Researcher: The target is a J domain-containing protein from Chlorobiales, possibly just one domain of it. The site is a mostly helical surface with an adjoining loop, and the design is a 63-residue minibinder.

Target: MSQKNYYDLFGLSEKLNIDAKDLQKRFYALSKAVHPDFHQTATGAEQAASLDASSELNQAFLTLKDRDKRLTYVITQYLGDLTDAEKKQTPPELLMQLMEIREKLEAFKHGKDDALKSDLAGDSDALQHTQRSIDQAIDDLMTKFDATEAPDAKRQTLAEIRKLMLRKNYLRSLITTIQTELNPSEL

Starting binder: MTEQQRRFVEHLISQYRFVQKQNAEALAEAEARGDPEADVQELKDNMPDGTEFYAEKIRQVLS

Modeller: All the structures and binding changes here are computed predictions, with nothing measured in a lab.

Researcher: The first trial is F to L at position 18, in the binder's first helix. What happens?

Modeller: It is predicted to be severely damaging. Binder F18 rests against target F27, N58 and L62, and with leucine there is no reliable placement of the binder. Leucine is hydrophobic too, but it probably cannot cover that patch as a broad, flat ring does.

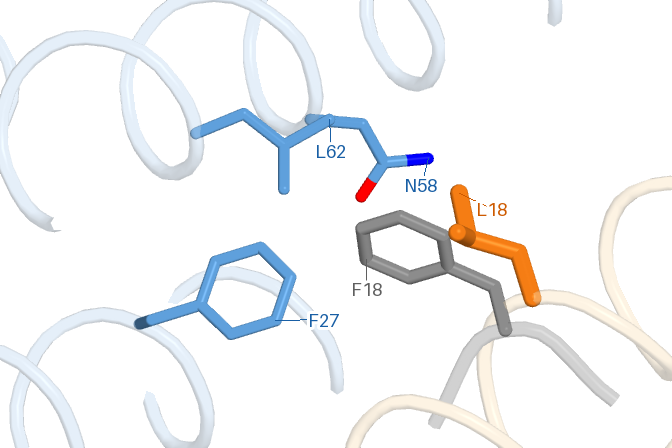
F to L at position 18, with the old side chain in gray, the new one in orange, and target F27, N58 and L62 in blue. Here and below, any dashes link polar atoms that lie close in one sampled model; the description keeps to bonds found in a majority of the models.

Researcher: And F to Q at position 18?

Modeller: Heavy damage is predicted again, with no dependable pose. Glutamine could in principle hydrogen bond to target N58, but its polar amide is likely a poor partner for target F27 and L62.

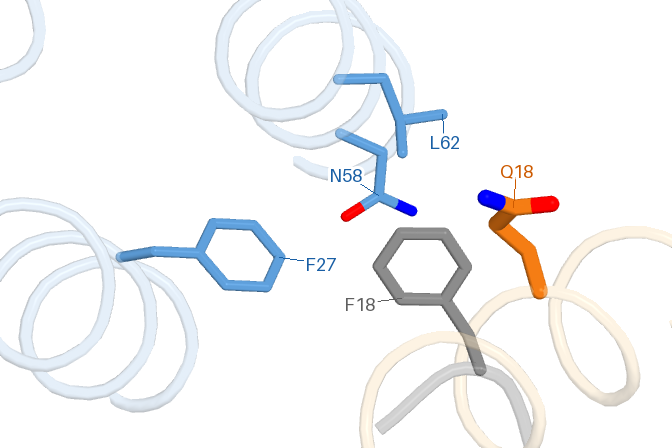
F to Q at position 18, beside target F27, N58 and L62.

Researcher: What about Q to F at position 22 with F to Q at position 53?

Modeller: The pair is predicted to be very damaging. Binder Q22, in the first helix, touches target F61 and hydrogen bonds to target K65, while binder F53, in the second, lies against target K32. Phenylalanine cannot make that hydrogen bond, and glutamine offers less nonpolar surface. The variant's placement is uncertain, and either swap could be responsible.

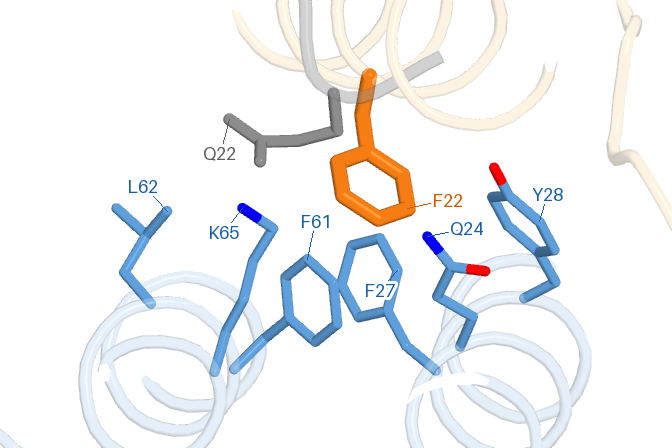
Q to F at position 22, with target residues including F27, F61 and K65.

Researcher: How do E to R at position 42 and K to Y at position 57 fare together?

Modeller: They are predicted to be strongly damaging, leaving no convincing complex. Both sit in the second helix, where binder E42 only grazes target K21 and K25, and binder K57 just reaches target H35. Arginine might be repelled by those lysines, but such light contacts do not settle the cause.

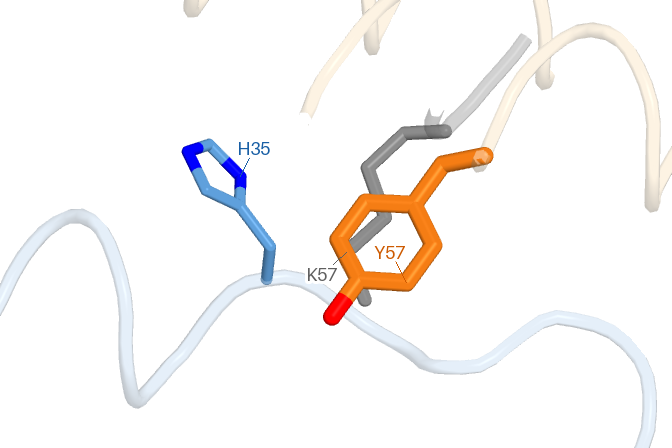
K to Y at position 57, overlaid on the earlier pose near target H35.

Researcher: And Y to Q at position 54 with V to Y at position 61?

Modeller: This trial is also predicted to be severely damaging. Along the second helix, binder Y54 brushes target H35 and binder V61 sits against target F38, both loop residues. The variant has no trustworthy pose. Losing one ring or crowding the loop with another might be the reason. The starting design is still the running best.

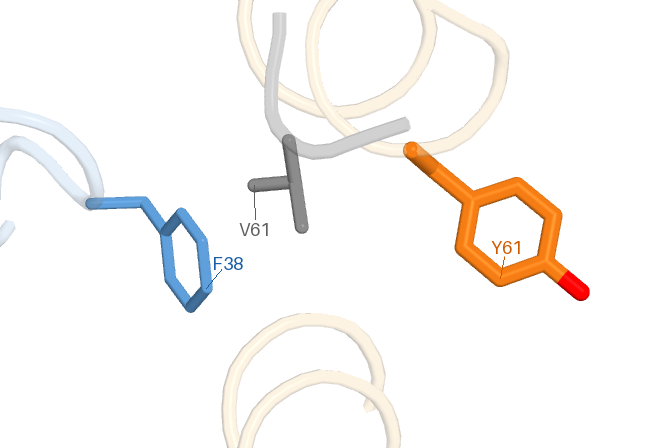
V to Y at position 61, overlaid on the earlier pose near target F38.

Researcher: What comes of N to L at position 23 with E to K at position 31?

Modeller: That combination is predicted to be advantageous, and both first-helix swaps enter the running best. Binder N23 touches target Y28 and hydrogen bonds to it, whereas the leucine only skims target Q24. Binder position 31 has no consistent target contact before or after. The contacts do not explain the gain, and neither swap can take the credit alone.

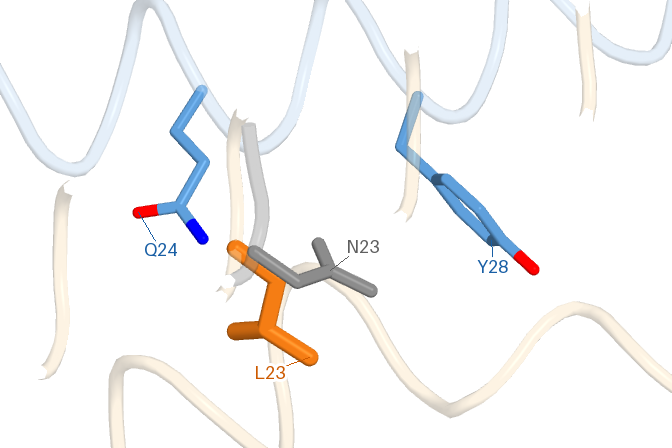
N to L at position 23, with target Q24 and Y28.

Researcher: On that design, what does E to W at position 42 do?

Modeller: It is predicted to be damaging, so the glutamate stays. In the running best, binder E42 leans on target K21 and forms a salt bridge with it. Tryptophan lies against target K25 and Y28 instead. Other contacts appear, including binder Q22 with target F27, binder L23 with target Y28, and a salt bridge from binder D35 to target K21. However, binder H11 loses target H35 and binder F53 loses target K32. An acid may simply suit this lysine-rich edge better than a bulky ring.

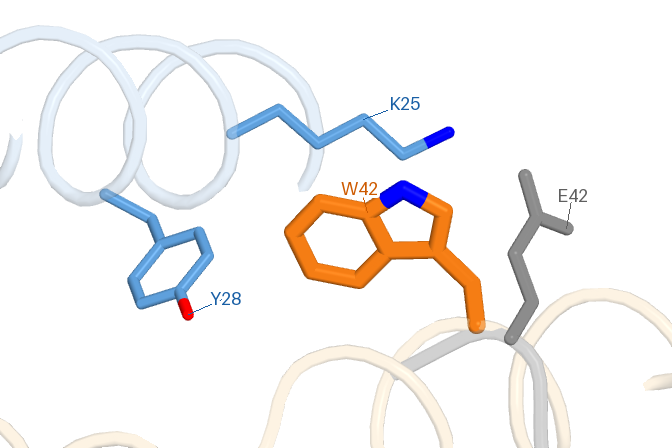
E to W at position 42 near target K25 and Y28, with the old binder overlaid on the new pose.

Researcher: How about F to L at position 53?

Modeller: The prediction is that it is highly damaging. Binder F53 now touches both target K32 and H35, and with leucine the binder cannot be placed reliably. A ring can lie along a lysine's carbon chain while meeting a histidine, a span that leucine probably cannot cover.

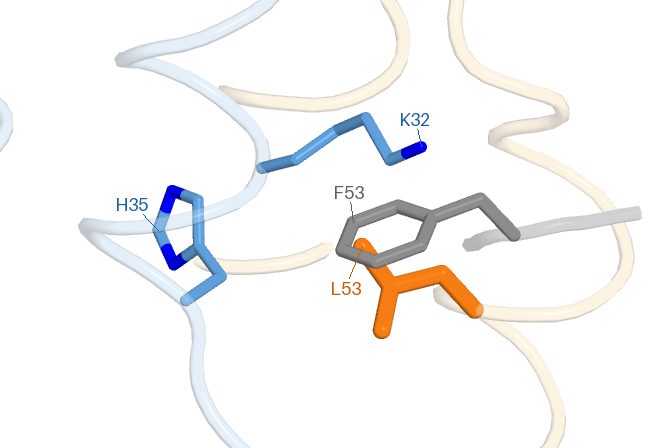
F to L at position 53, with target K32 and H35.

Researcher: What happens with Q to Y at position 15 plus F to Y at position 18?

Modeller: Together they are predicted to be severely damaging, and no clear pose emerges. Binder Q15, in the first helix, hydrogen bonds to target S31, S54 and N58 and touches target H35. Tyrosine may be too large for that polar niche, while at binder position 18 it adds a hydroxyl near the hydrophobic target F27 and L62. The trial cannot separate these effects.

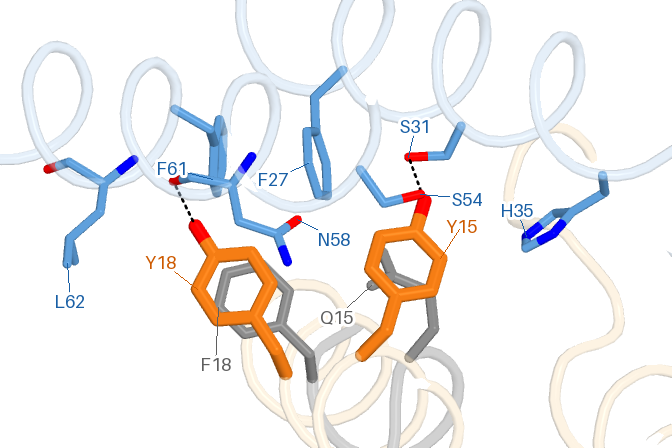
Q to Y at position 15 and F to Y at position 18, with target residues including F27, S31, S54, N58 and L62.

Researcher: And N to M at position 46, in the second helix?

Modeller: This swap is predicted to be strongly advantageous, and it joins the running best. Binder N46 touches target K25. Methionine keeps that contact, reaches target Y28 and hydrogen bonds to it through the binder's backbone. Elsewhere, binder Q22, L23 and A26 gain contacts with target F27, Y28 and Q24 respectively, though binder H11 loses its hydrogen bond to target H35. The flexible, nonpolar side chain plausibly helps both helices close around target Y28.

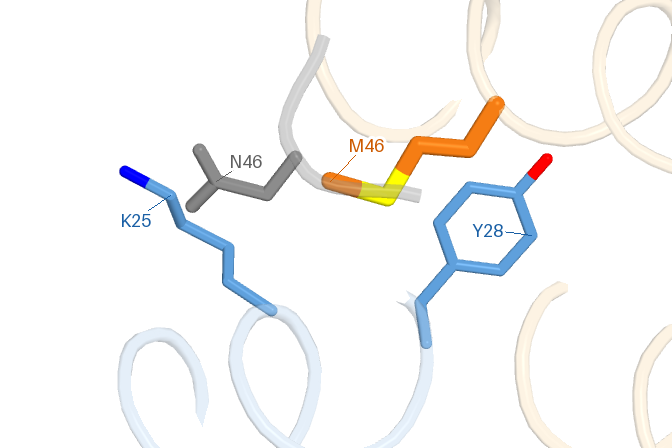
N to M at position 46 near target K25 and Y28, with the old binder overlaid on the new pose.

Researcher: What about Q to R at position 4, early in the first helix?

Modeller: It is predicted to be tolerated, with essentially no change, and is not carried forward. Both side chains touch target Q47 and hydrogen bond to it. Arginine also reaches target F38 and bonds to the backbone of target T41, while binder Q60 gains a backbone hydrogen bond to target H39. Extra contacts need not improve predicted binding.

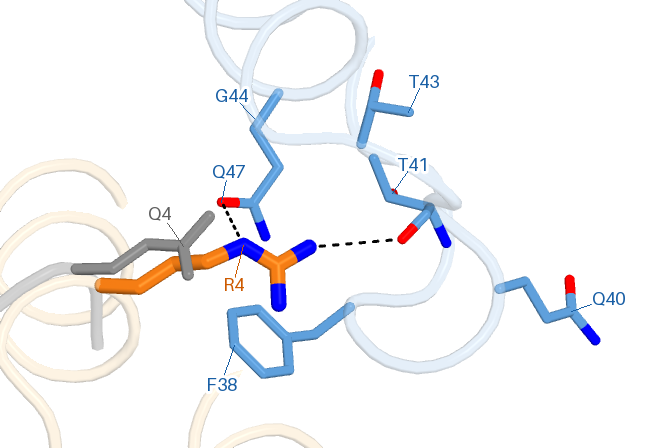
Q to R at position 4, with target residues including F38, T41 and Q47.

Researcher: And A to E at position 28?

Modeller: That too is predicted to be tolerated but neutral, so the running best keeps alanine. Neither residue makes a lasting target contact from this first-helix position, which probably leaves room for the added charge.

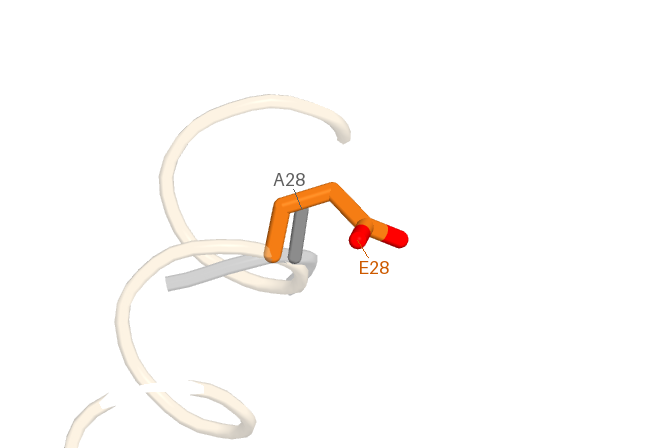
A to E at position 28, with no target residue close enough to draw.

Researcher: How does F to L at position 18 fare alongside E to R at position 25?

Modeller: The two are predicted to be very damaging. Binder F18's contacts with target F27, N58 and L62 disappear, as does the salt bridge from binder E25 to target K65, and neither replacement steadily engages the target. The binder shifts, and its Q22, E42 and M46 lose contacts with target F27, K21 and K25 respectively. Leucine alone is severely damaging in the first trial, so the charge reversal's share is unclear.

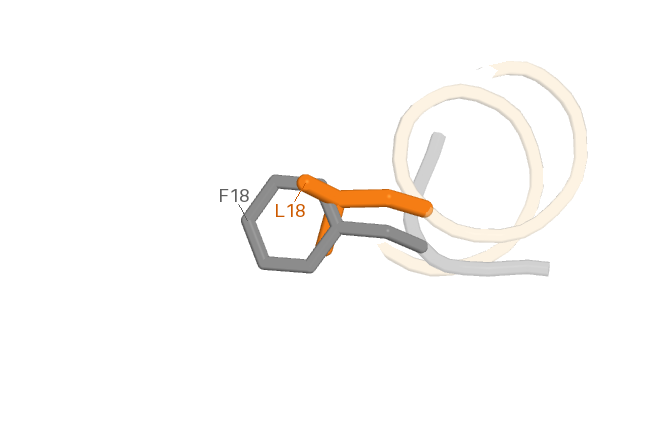
F to L at position 18, with the old binder overlaid on the new pose and no target residue close enough to draw.

Researcher: What does E to R at position 29 do?

Modeller: Severe damage is predicted, with no reliable pose. Binder E29, in the first helix, has no stable target contact, so the contacts do not account for this. Repulsion from nearby target K65 is only a possibility.

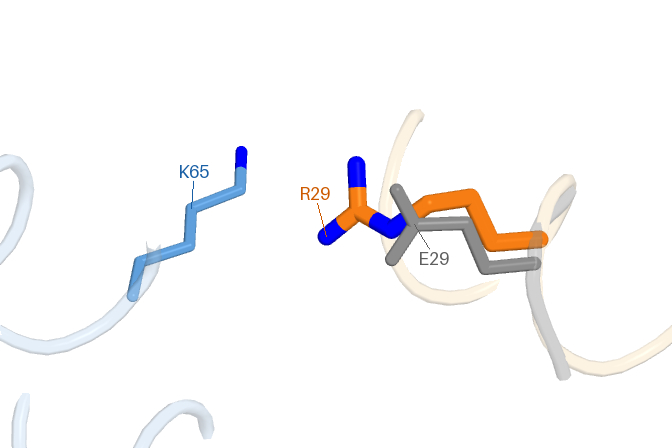
E to R at position 29, overlaid on the earlier pose near target K65.

Researcher: And F to P at position 53?

Modeller: Proline is predicted to be highly damaging, leaving the binder's placement unresolved. It removes the ring that meets target K32 and H35, and it may distort the second helix. Since helix-friendly leucine also fares badly, losing the ring is the likely shared cause.

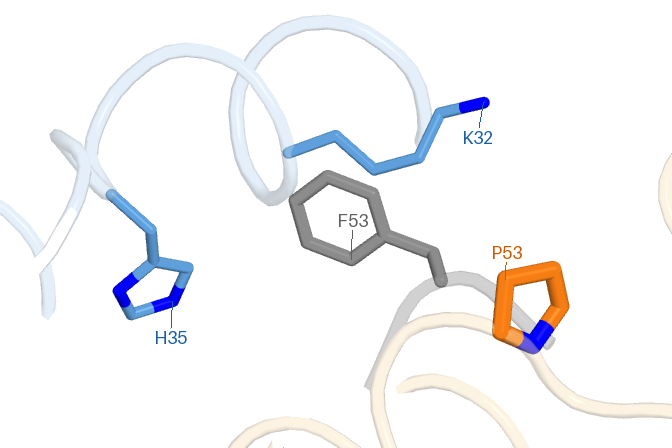
F to P at position 53, overlaid on the earlier pose near target K32 and H35.

Researcher: Which design is best overall?

Modeller: The one carrying N to L at position 23, E to K at position 31 and N to M at position 46. Its predicted binding is far better than the starting design's, and its interface is modelled with confidence.

Final binder: MTEQQRRFVEHLISQYRFVQKQLAEALAEAKARGDPEADVQELKDMMPDGTEFYAEKIRQVLS

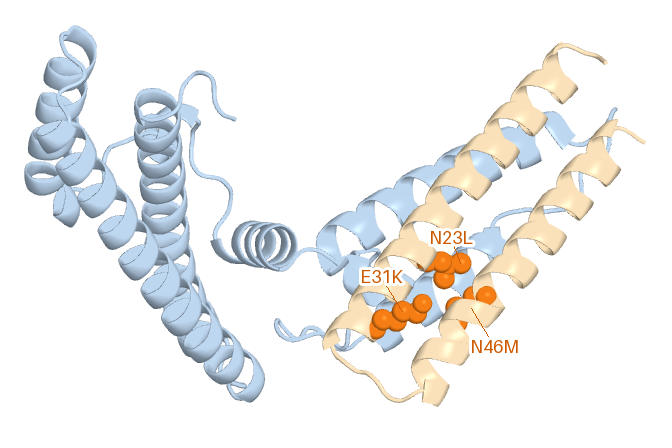
The final complex, with the target in pale blue, the binder in pale orange and the changed side chains as orange spheres.

Researcher: So what does this target want from a binder?

Modeller: The predictions favor phenylalanine at binder position 18, against target F27, N58 and L62, and at position 53, against target K32 and H35. They also favor flexible, nonpolar methionine at binder position 46, beside target K25 and Y28. Binder L23 and K31 are supported only as a pair.

Around these, the modelled interface uses binder Q15 and Q22 for hydrogen bonds, binder V61 against target F38, and the binder's acidic E25, D39, E42 and D49 against target lysines, though most of these are not tested singly. The predictions argue against giving up either phenylalanine, putting tryptophan at binder position 42, or placing arginine at binder position 29, even though that position makes no steady contact.